Q: The target is a HicB-like antitoxin domain-containing protein from Faecalibaculum, possibly one domain of it: MTYQYPAAVFETEDGWTAVFPDLDGLTVSAATMEGLMEACREDMQAFLFAQKAQGAPLPQASGDITAQDVIRRYSLPYASGNMEEITVEA

The starting binder is a nanobody, numbered sequentially rather than by an antibody scheme: ELQLVESGGGLVQAGGSLTVSCAASGFTFSSYAMGWSRQAPGKERELVAGITSGGFTFYADTVKGRFTISRDNAKNTLYLQMNSLKPEDTAMYYCARLRFSPSGLSVTLDYWGQGTQVTVSG

Structure prediction before any mutation:
Amino acid sequence: MTYQYPAAVFETEDGWTAVFPDLDGLTVSAATMEGLMEACREDMQAFLFAQKAQGAPLPQASGDITAQDVIRRYSLPYASGNMEEITVEA
Amino acid sequence: ELQLVESGGGLVQAGGSLTVSCAASGFTFSSYAMGWSRQAPGKERELVAGITSGGFTFYADTVKGRFTISRDNAKNTLYLQMNSLKPEDTAMYYCARLRFSPSGLSVTLDYWGQGTQVTVSG
């Protein structure tokens, strides 16, 4: 089973940060982009596990969201960012 | 050799607080998700809290709002702060390394320690 969710990715002073609008604002940070991608997968796996363990439905992935939408939604201190699709597979 | 050594358990009155600790060795602690499970007499082990390598935390409904999991990667130590303790929290508490399935829909718990007993009276 494959799950995919968008994350807004921002460069920061100390590295990189990603914010998942569909995963209740799940926020992941890392010093490198490679480390960020690894951490995003693990944190997404943990989030989905917790949702299933609580009997909650898995969140619906947004299809048409921009990094500016995420900045606005969470009042983030970034001028711009990029959307990335994060996938976990069986 | 992989080791997880739990400590800090004890007897505490209902409504009280206690922190248990887990010292890890023999693996790169900072690279793995970790968790706490508990086993009351005659019951199966129950995962009560987890924390990812990136710091995302999650909790069983029975402890949410009362327990806080944390980690100190510099000390290779996992913590569980337990507040507002109830008699039903009485159990042996084990720390474990967590391995999520590729889909994230299941998790395997790897145990290497003896556990630490928490007993809540009153």

Where do they meet?

A: Mostly along the target's helical stretch from Glu42 to Lys52. The nanobody's CDR2 loop meets acidic Glu42 and Asp43 and a hydrophobic patch around Ala46, while CDR3 covers target Phe49 and reaches Glu89 and Ala90. All structures and binding changes here are computed predictions, not observations.

Q: In CDR2, Thr52 rests against target Glu42 and Asp43, hydrogen-bonding to the latter. Is binding gained or reduced with Thr52Ile?

A: Reduced, by prediction. No reliable pose emerges, but isoleucine lacks a hydroxyl to offer Asp43, a plausible cost.

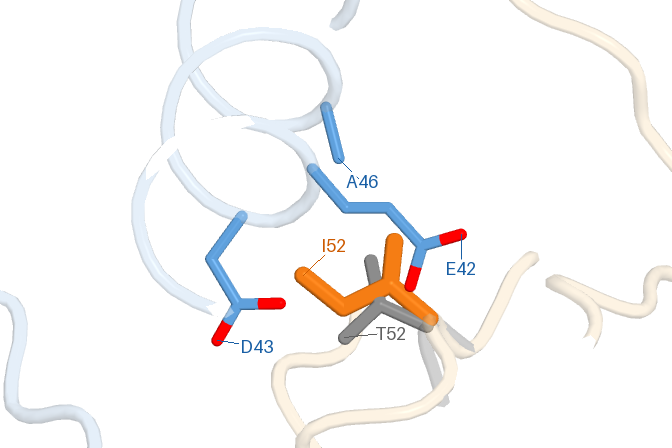
Thr52Ile overlaid on the incumbent's pose, with the old side chain gray, the new orange, and target Glu42, Asp43 and Ala46 blue. Only one of the repeated predictions is pictured each time, with dashes for its possible hydrogen bonds; the text goes by what most predictions agree on, which may be fewer bonds.

Q: Tyr32 in CDR1 grazes target Glu42, while Phe56 in CDR2 lies against target Leu26, Asp43, Ala46 and Phe47. Which way do Tyr32Lys and Phe56Val together shift affinity?

A: Downward; predicted affinity drops. The pose is uncertain. Valine may be too short to cover that patch, though either substitution could be responsible.

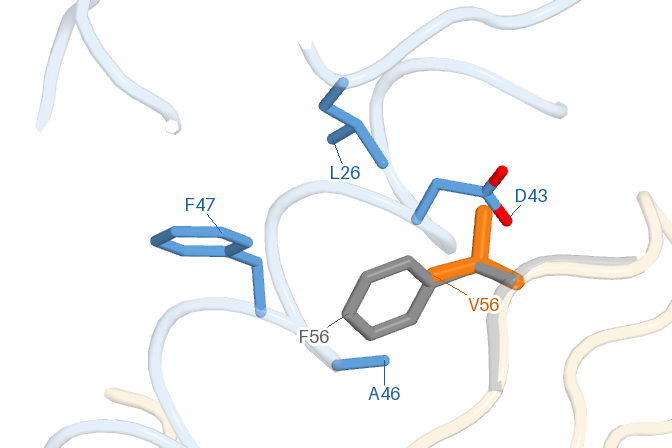
Phe56Val overlaid on the incumbent's pose, with target Leu26, Asp43, Ala46 and Phe47.

Q: Ser53 in CDR2 hydrogen-bonds to target Glu42 through backbone and side chain. Does a design combining Ser53Asn with Phe56Gln bind less or more avidly than the incumbent?

A: Less avidly, as modelled, with no dependable pose. Polar glutamine may suit the hydrophobic patch poorly, but the two effects cannot be separated.

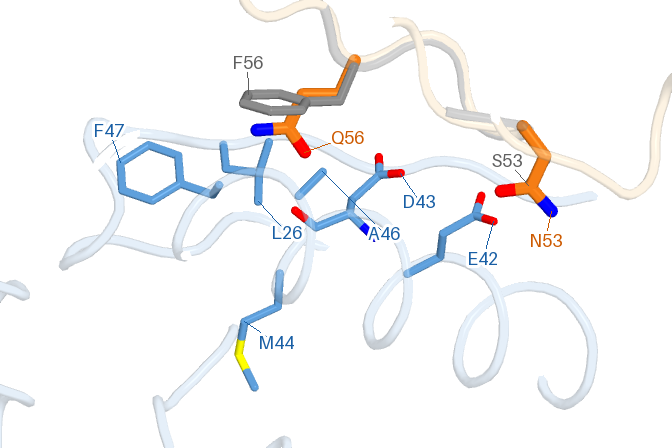
Ser53Asn and Phe56Gln overlaid on the incumbent's pose, with target Leu26, Glu42, Asp43 and Phe47.

Q: Is binding gained or reduced with Phe56Met alone, on that same patch?

A: Predicted binding is reduced. The new contacts are uncertain, but since methionine is also hydrophobic, the ring's broad shape probably matters.

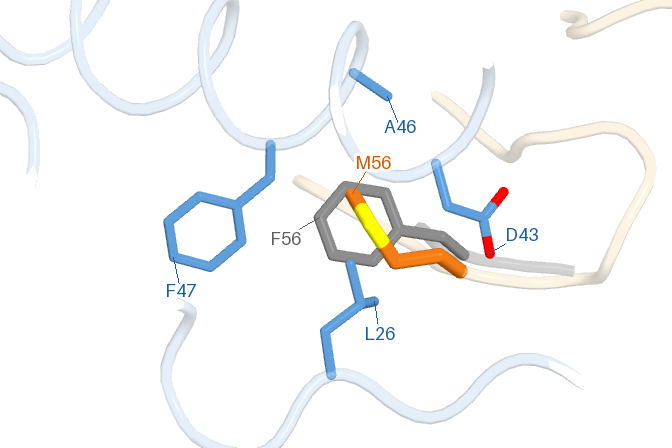
Phe56Met beside target Leu26, Asp43, Ala46 and Phe47.

Q: Gly54 in CDR2 only brushes target Glu42 and Asp43. In which direction does Gly54Lys move affinity?

A: Downward, the prediction says, despite the neighboring negative charges. Without a trustworthy pose, one guess is that lysine is too long to fit.

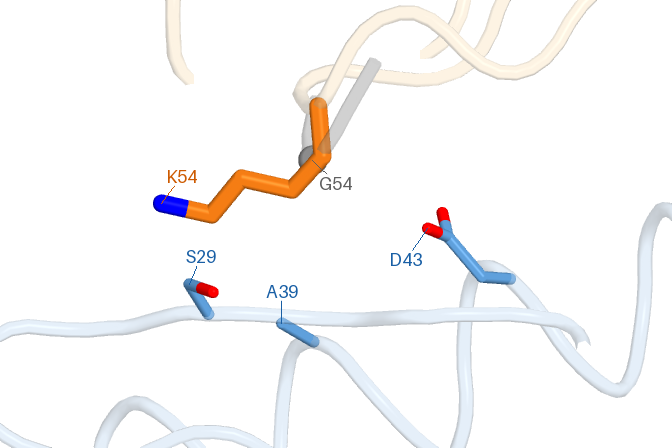
Gly54Lys beside target Ser29, Ala39 and Asp43.

Q: Back at the threonine bonded to target Asp43, does Thr52His bind less or more avidly?

A: Far less avidly, by prediction. Its placement is unresolved, but a ring may crowd the helix where threonine fits closely.

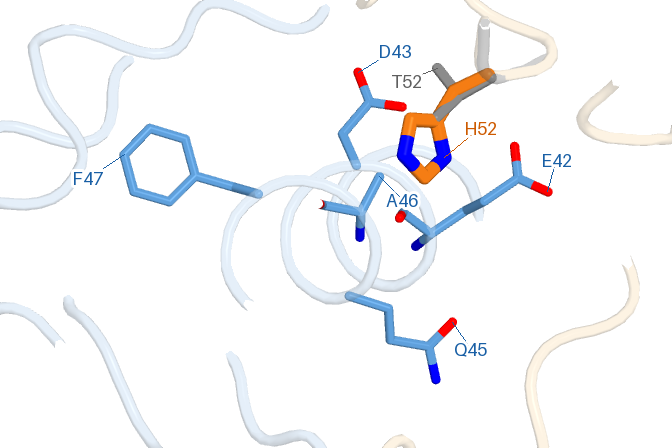
Thr52His overlaid on the incumbent's pose, with target Glu42, Asp43 and Ala46.

Q: Phe100 in CDR3 presses against target Gln45, Ala46 and Phe49. Is binding gained or reduced with Phe100Met?

A: Neither; predicted binding is about the same, so the incumbent stays. Methionine retains Gln45 and Ala46 but loses Phe49. CDR3 also loses backbone hydrogen bonds to target Gln45, Glu89 and Phe49, while its Leu105 gains contact with target Leu48 and Leu58, perhaps compensating.

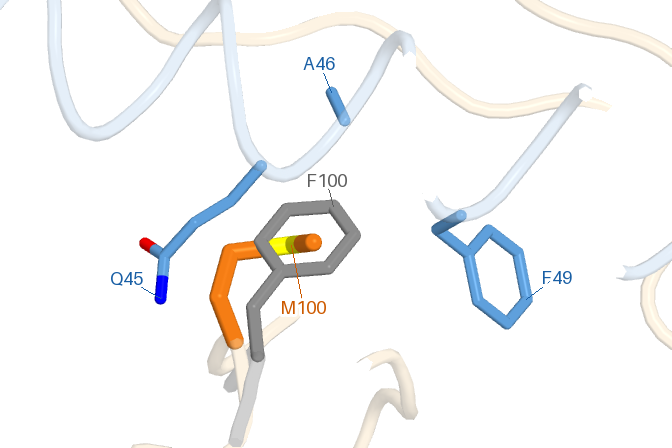
Phe100Met beside target Gln45, Ala46 and Phe49.

Q: Thr52Arg puts a positive charge where threonine meets target Glu42 and Asp43. Which way does affinity go?

A: Sharply downward, as computed, and no convincing pose appears. Fit seems to matter more here than complementary charge.

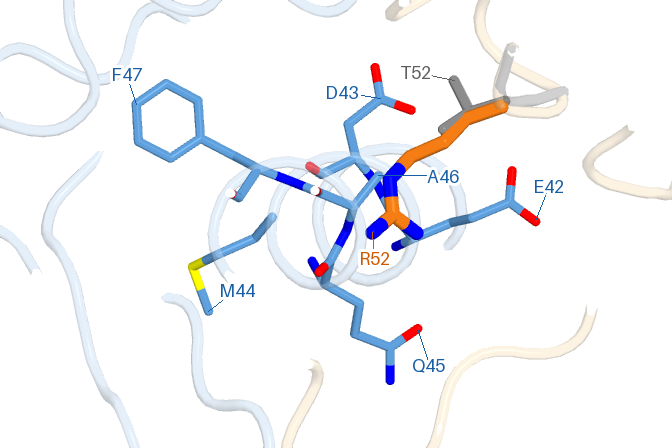
Thr52Arg overlaid on the incumbent's pose, with target Glu42, Asp43 and Ala46.

Q: In CDR3, Pro102 touches target Glu89 and Ala90 and makes a backbone hydrogen bond to Gln45; the binder's Leu109 has no steady target contact. Does Pro102Gly with Leu109Met bind less or more avidly?

A: Far more avidly, by prediction, and this design becomes the incumbent. Gly102 only skims the target, and Met109 still has no steady contact. The loop loses backbone bonds to target Glu89 and Phe49, but its Gly104 gains one to target Lys52, and its Leu105 settles against target Leu48 and Leu58. Glycine's flexibility may let the loop reseat, though neither substitution is tested alone.

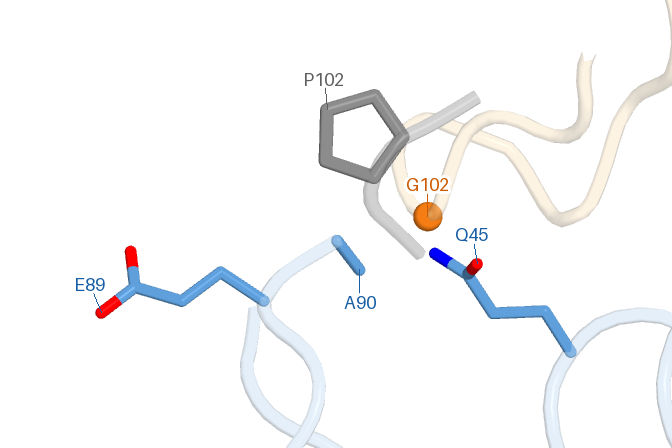
Pro102Gly beside target Gln45, Glu89 and Ala90.

Q: Ser106 in CDR3 grazes target Phe49. Is binding gained or reduced with Ser106Asp?

A: Neither; modelled binding hardly changes, and serine stays. Aspartate likewise just grazes Phe49, so this side chain probably contributes little.

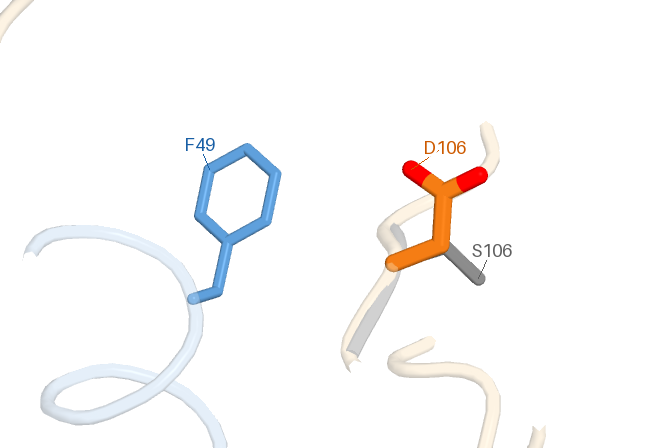
Ser106Asp beside target Phe49.

Q: In CDR2, Ser53 bonds to target Glu42, and Phe58 lies on target Phe49 and Ala50. Which way do Ser53Gly and Phe58Arg shift affinity?

A: Steeply downward, by prediction, with no reliable pose. Losing the hydroxyl, placing a charge on a hydrophobic surface, or both could explain it.

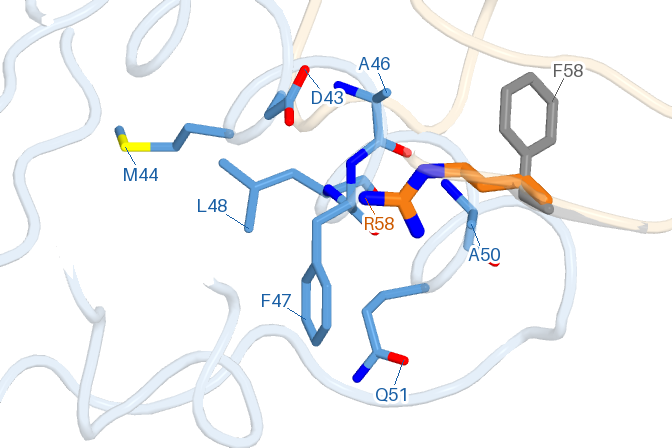
Phe58Arg overlaid on the incumbent's pose, with target Ala46, Phe47 and Ala50.

Q: The binder's Gly54 still makes only glancing contact with target Glu42 and Asp43. Does Gly54Ser bind less or more avidly?

A: More avidly, as computed, making this the new incumbent. Serine hydrogen-bonds to Asp43, although the binder's Phe100 loses contact with target Phe49. A small hydroxyl probably reaches the carboxylate without crowding it.

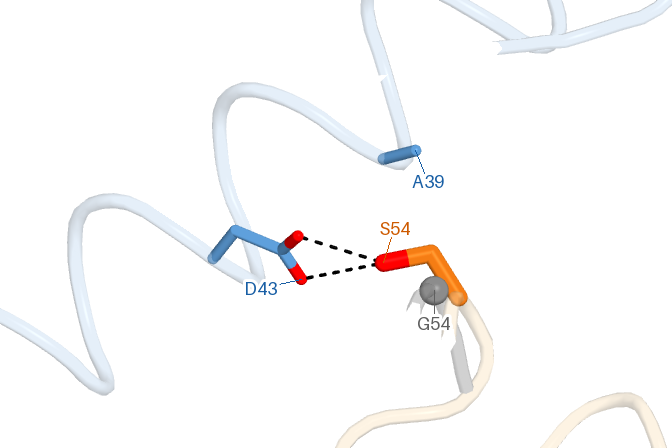
Gly54Ser beside target Ala39 and Asp43.

Q: The binder's Thr52 sits against target Glu42 and Asp43, and Ser103 in CDR3 against target Ala90. Is binding gained or reduced with Thr52Ser plus Ser103Tyr?

A: Greatly reduced, in the prediction. Ser52 keeps the Asp43 hydrogen bond but loses the packing, while Tyr103 still touches Ala90. The binder's Phe100 trades target Glu42 for Phe49. Threonine's methyl group may matter, but the bulky tyrosine could also be to blame.

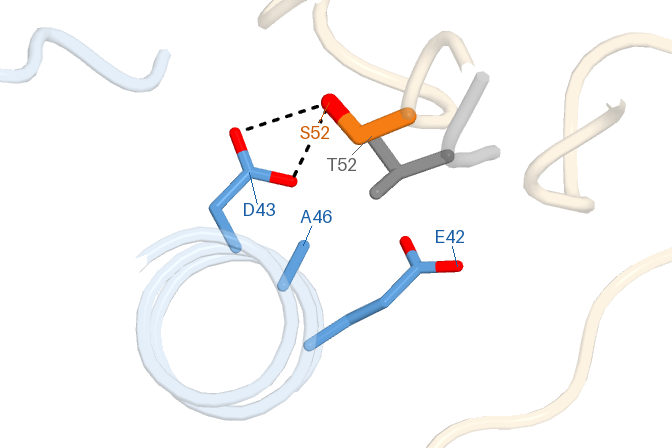
Thr52Ser beside target Glu42, Asp43 and Ala46.

Q: Ser53Ile replaces the serine that hydrogen-bonds to target Glu42. In which direction does affinity move?

A: Downward; it is expected to drop. Isoleucine keeps the backbone bond and leans on Glu42, but the side-chain bond disappears, which is the likely cost. Elsewhere, binder Asp61 gains a hydrogen bond to target Gln54, and binder Ser103 leaves target Ala90.

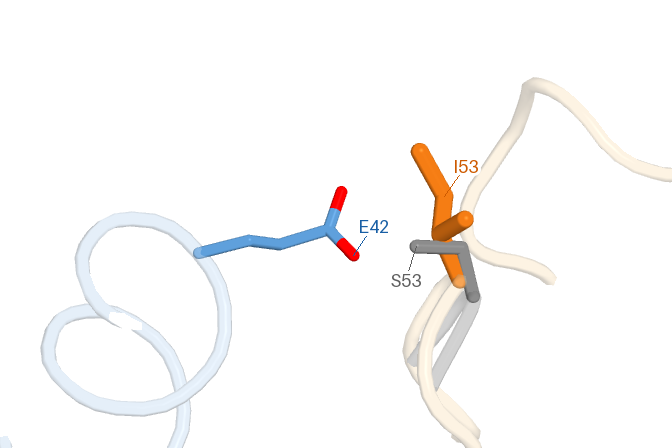
Ser53Ile beside target Glu42.

Q: The incumbent's Phe100 now contacts target Glu42, Gln45 and Ala46. Does Phe100Ala bind less or more avidly?

A: Far less avidly, as modelled, and the pose is uncertain. Since methionine is tolerated in the starting design, this position probably needs hydrophobic bulk more than a ring.

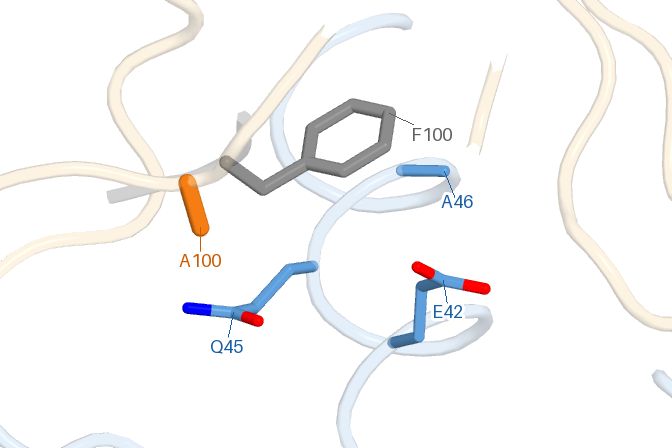
Phe100Ala overlaid on the incumbent's pose, with target Glu42, Gln45 and Ala46.

Q: Binder Ser53 bonds to target Glu42, and binder Gly102 skims target Tyr3, Gln45, Glu89 and Ala90. Is binding gained or reduced with Ser53Ala plus Gly102Pro?

A: Reduced, by prediction. Alanine keeps only the backbone bond, proline again rests on Glu89 and Ala90, and binder Phe100 regains target Phe49. The missing hydroxyl or a stiffer loop may outweigh that added packing.

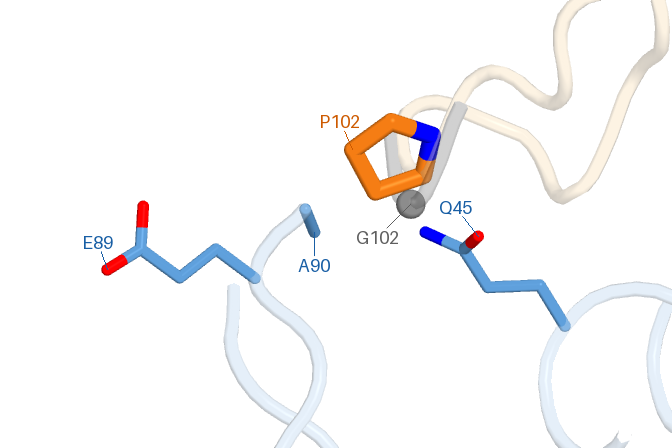
Gly102Pro beside target Gln45, Glu89 and Ala90.

Q: Ser54Tyr replaces the serine bonded to target Asp43, and Gly102Ile replaces that lightly touching glycine. Which way does the pair shift affinity?

A: Far downward, as computed, with no dependable pose. Either larger side chain might crowd the interface or distort its loop.

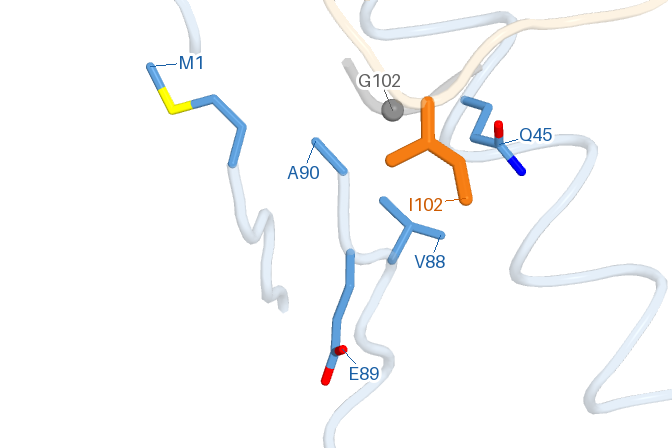
Gly102Ile beside target Gln45, Glu89 and Ala90.

Q: Which design comes out best overall?

A: The one carrying Gly54Ser, Pro102Gly and Leu109Met: ELQLVESGGGLVQAGGSLTVSCAASGFTFSSYAMGWSRQAPGKERELVAGITSSGFTFYADTVKGRFTISRDNAKNTLYLQMNSLKPEDTAMYYCARLRFSGSGLSVTMDYWGQGTQVTVSG

It is predicted to bind far better than the starting design, with moderate confidence in the modelled interface.

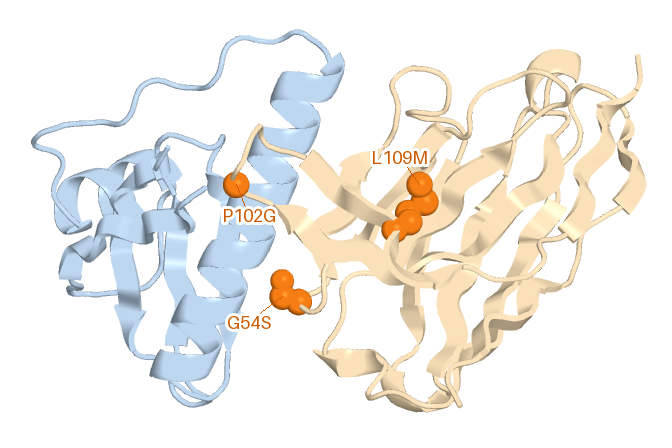
The final complex, with the target pale blue, the binder pale orange, and Gly54Ser, Pro102Gly and Leu109Met as orange spheres.

Q: What does this target want from a binder?

A: Against target Glu42 and Asp43, the predictions favor small hydroxyl-bearing side chains: the binder's Thr52, Ser53 and Ser54. Around target Ala46 they favor large hydrophobic ones: an aromatic ring at binder position 56, bulk at 100 and probably phenylalanine at 58, which is never changed alone.

In CDR3 they favor Gly102 together with Met109, in a loop that lays Leu105 against target Tyr3, Leu48 and Leu58. Binder Leu47 and Val107 cover target Phe49, though neither is varied.

The predictions argue against large side chains at binder positions 52 and 54, even positively charged ones, against removing the hydroxyl at 53, and against giving up the ring at 56 or the bulk at 100.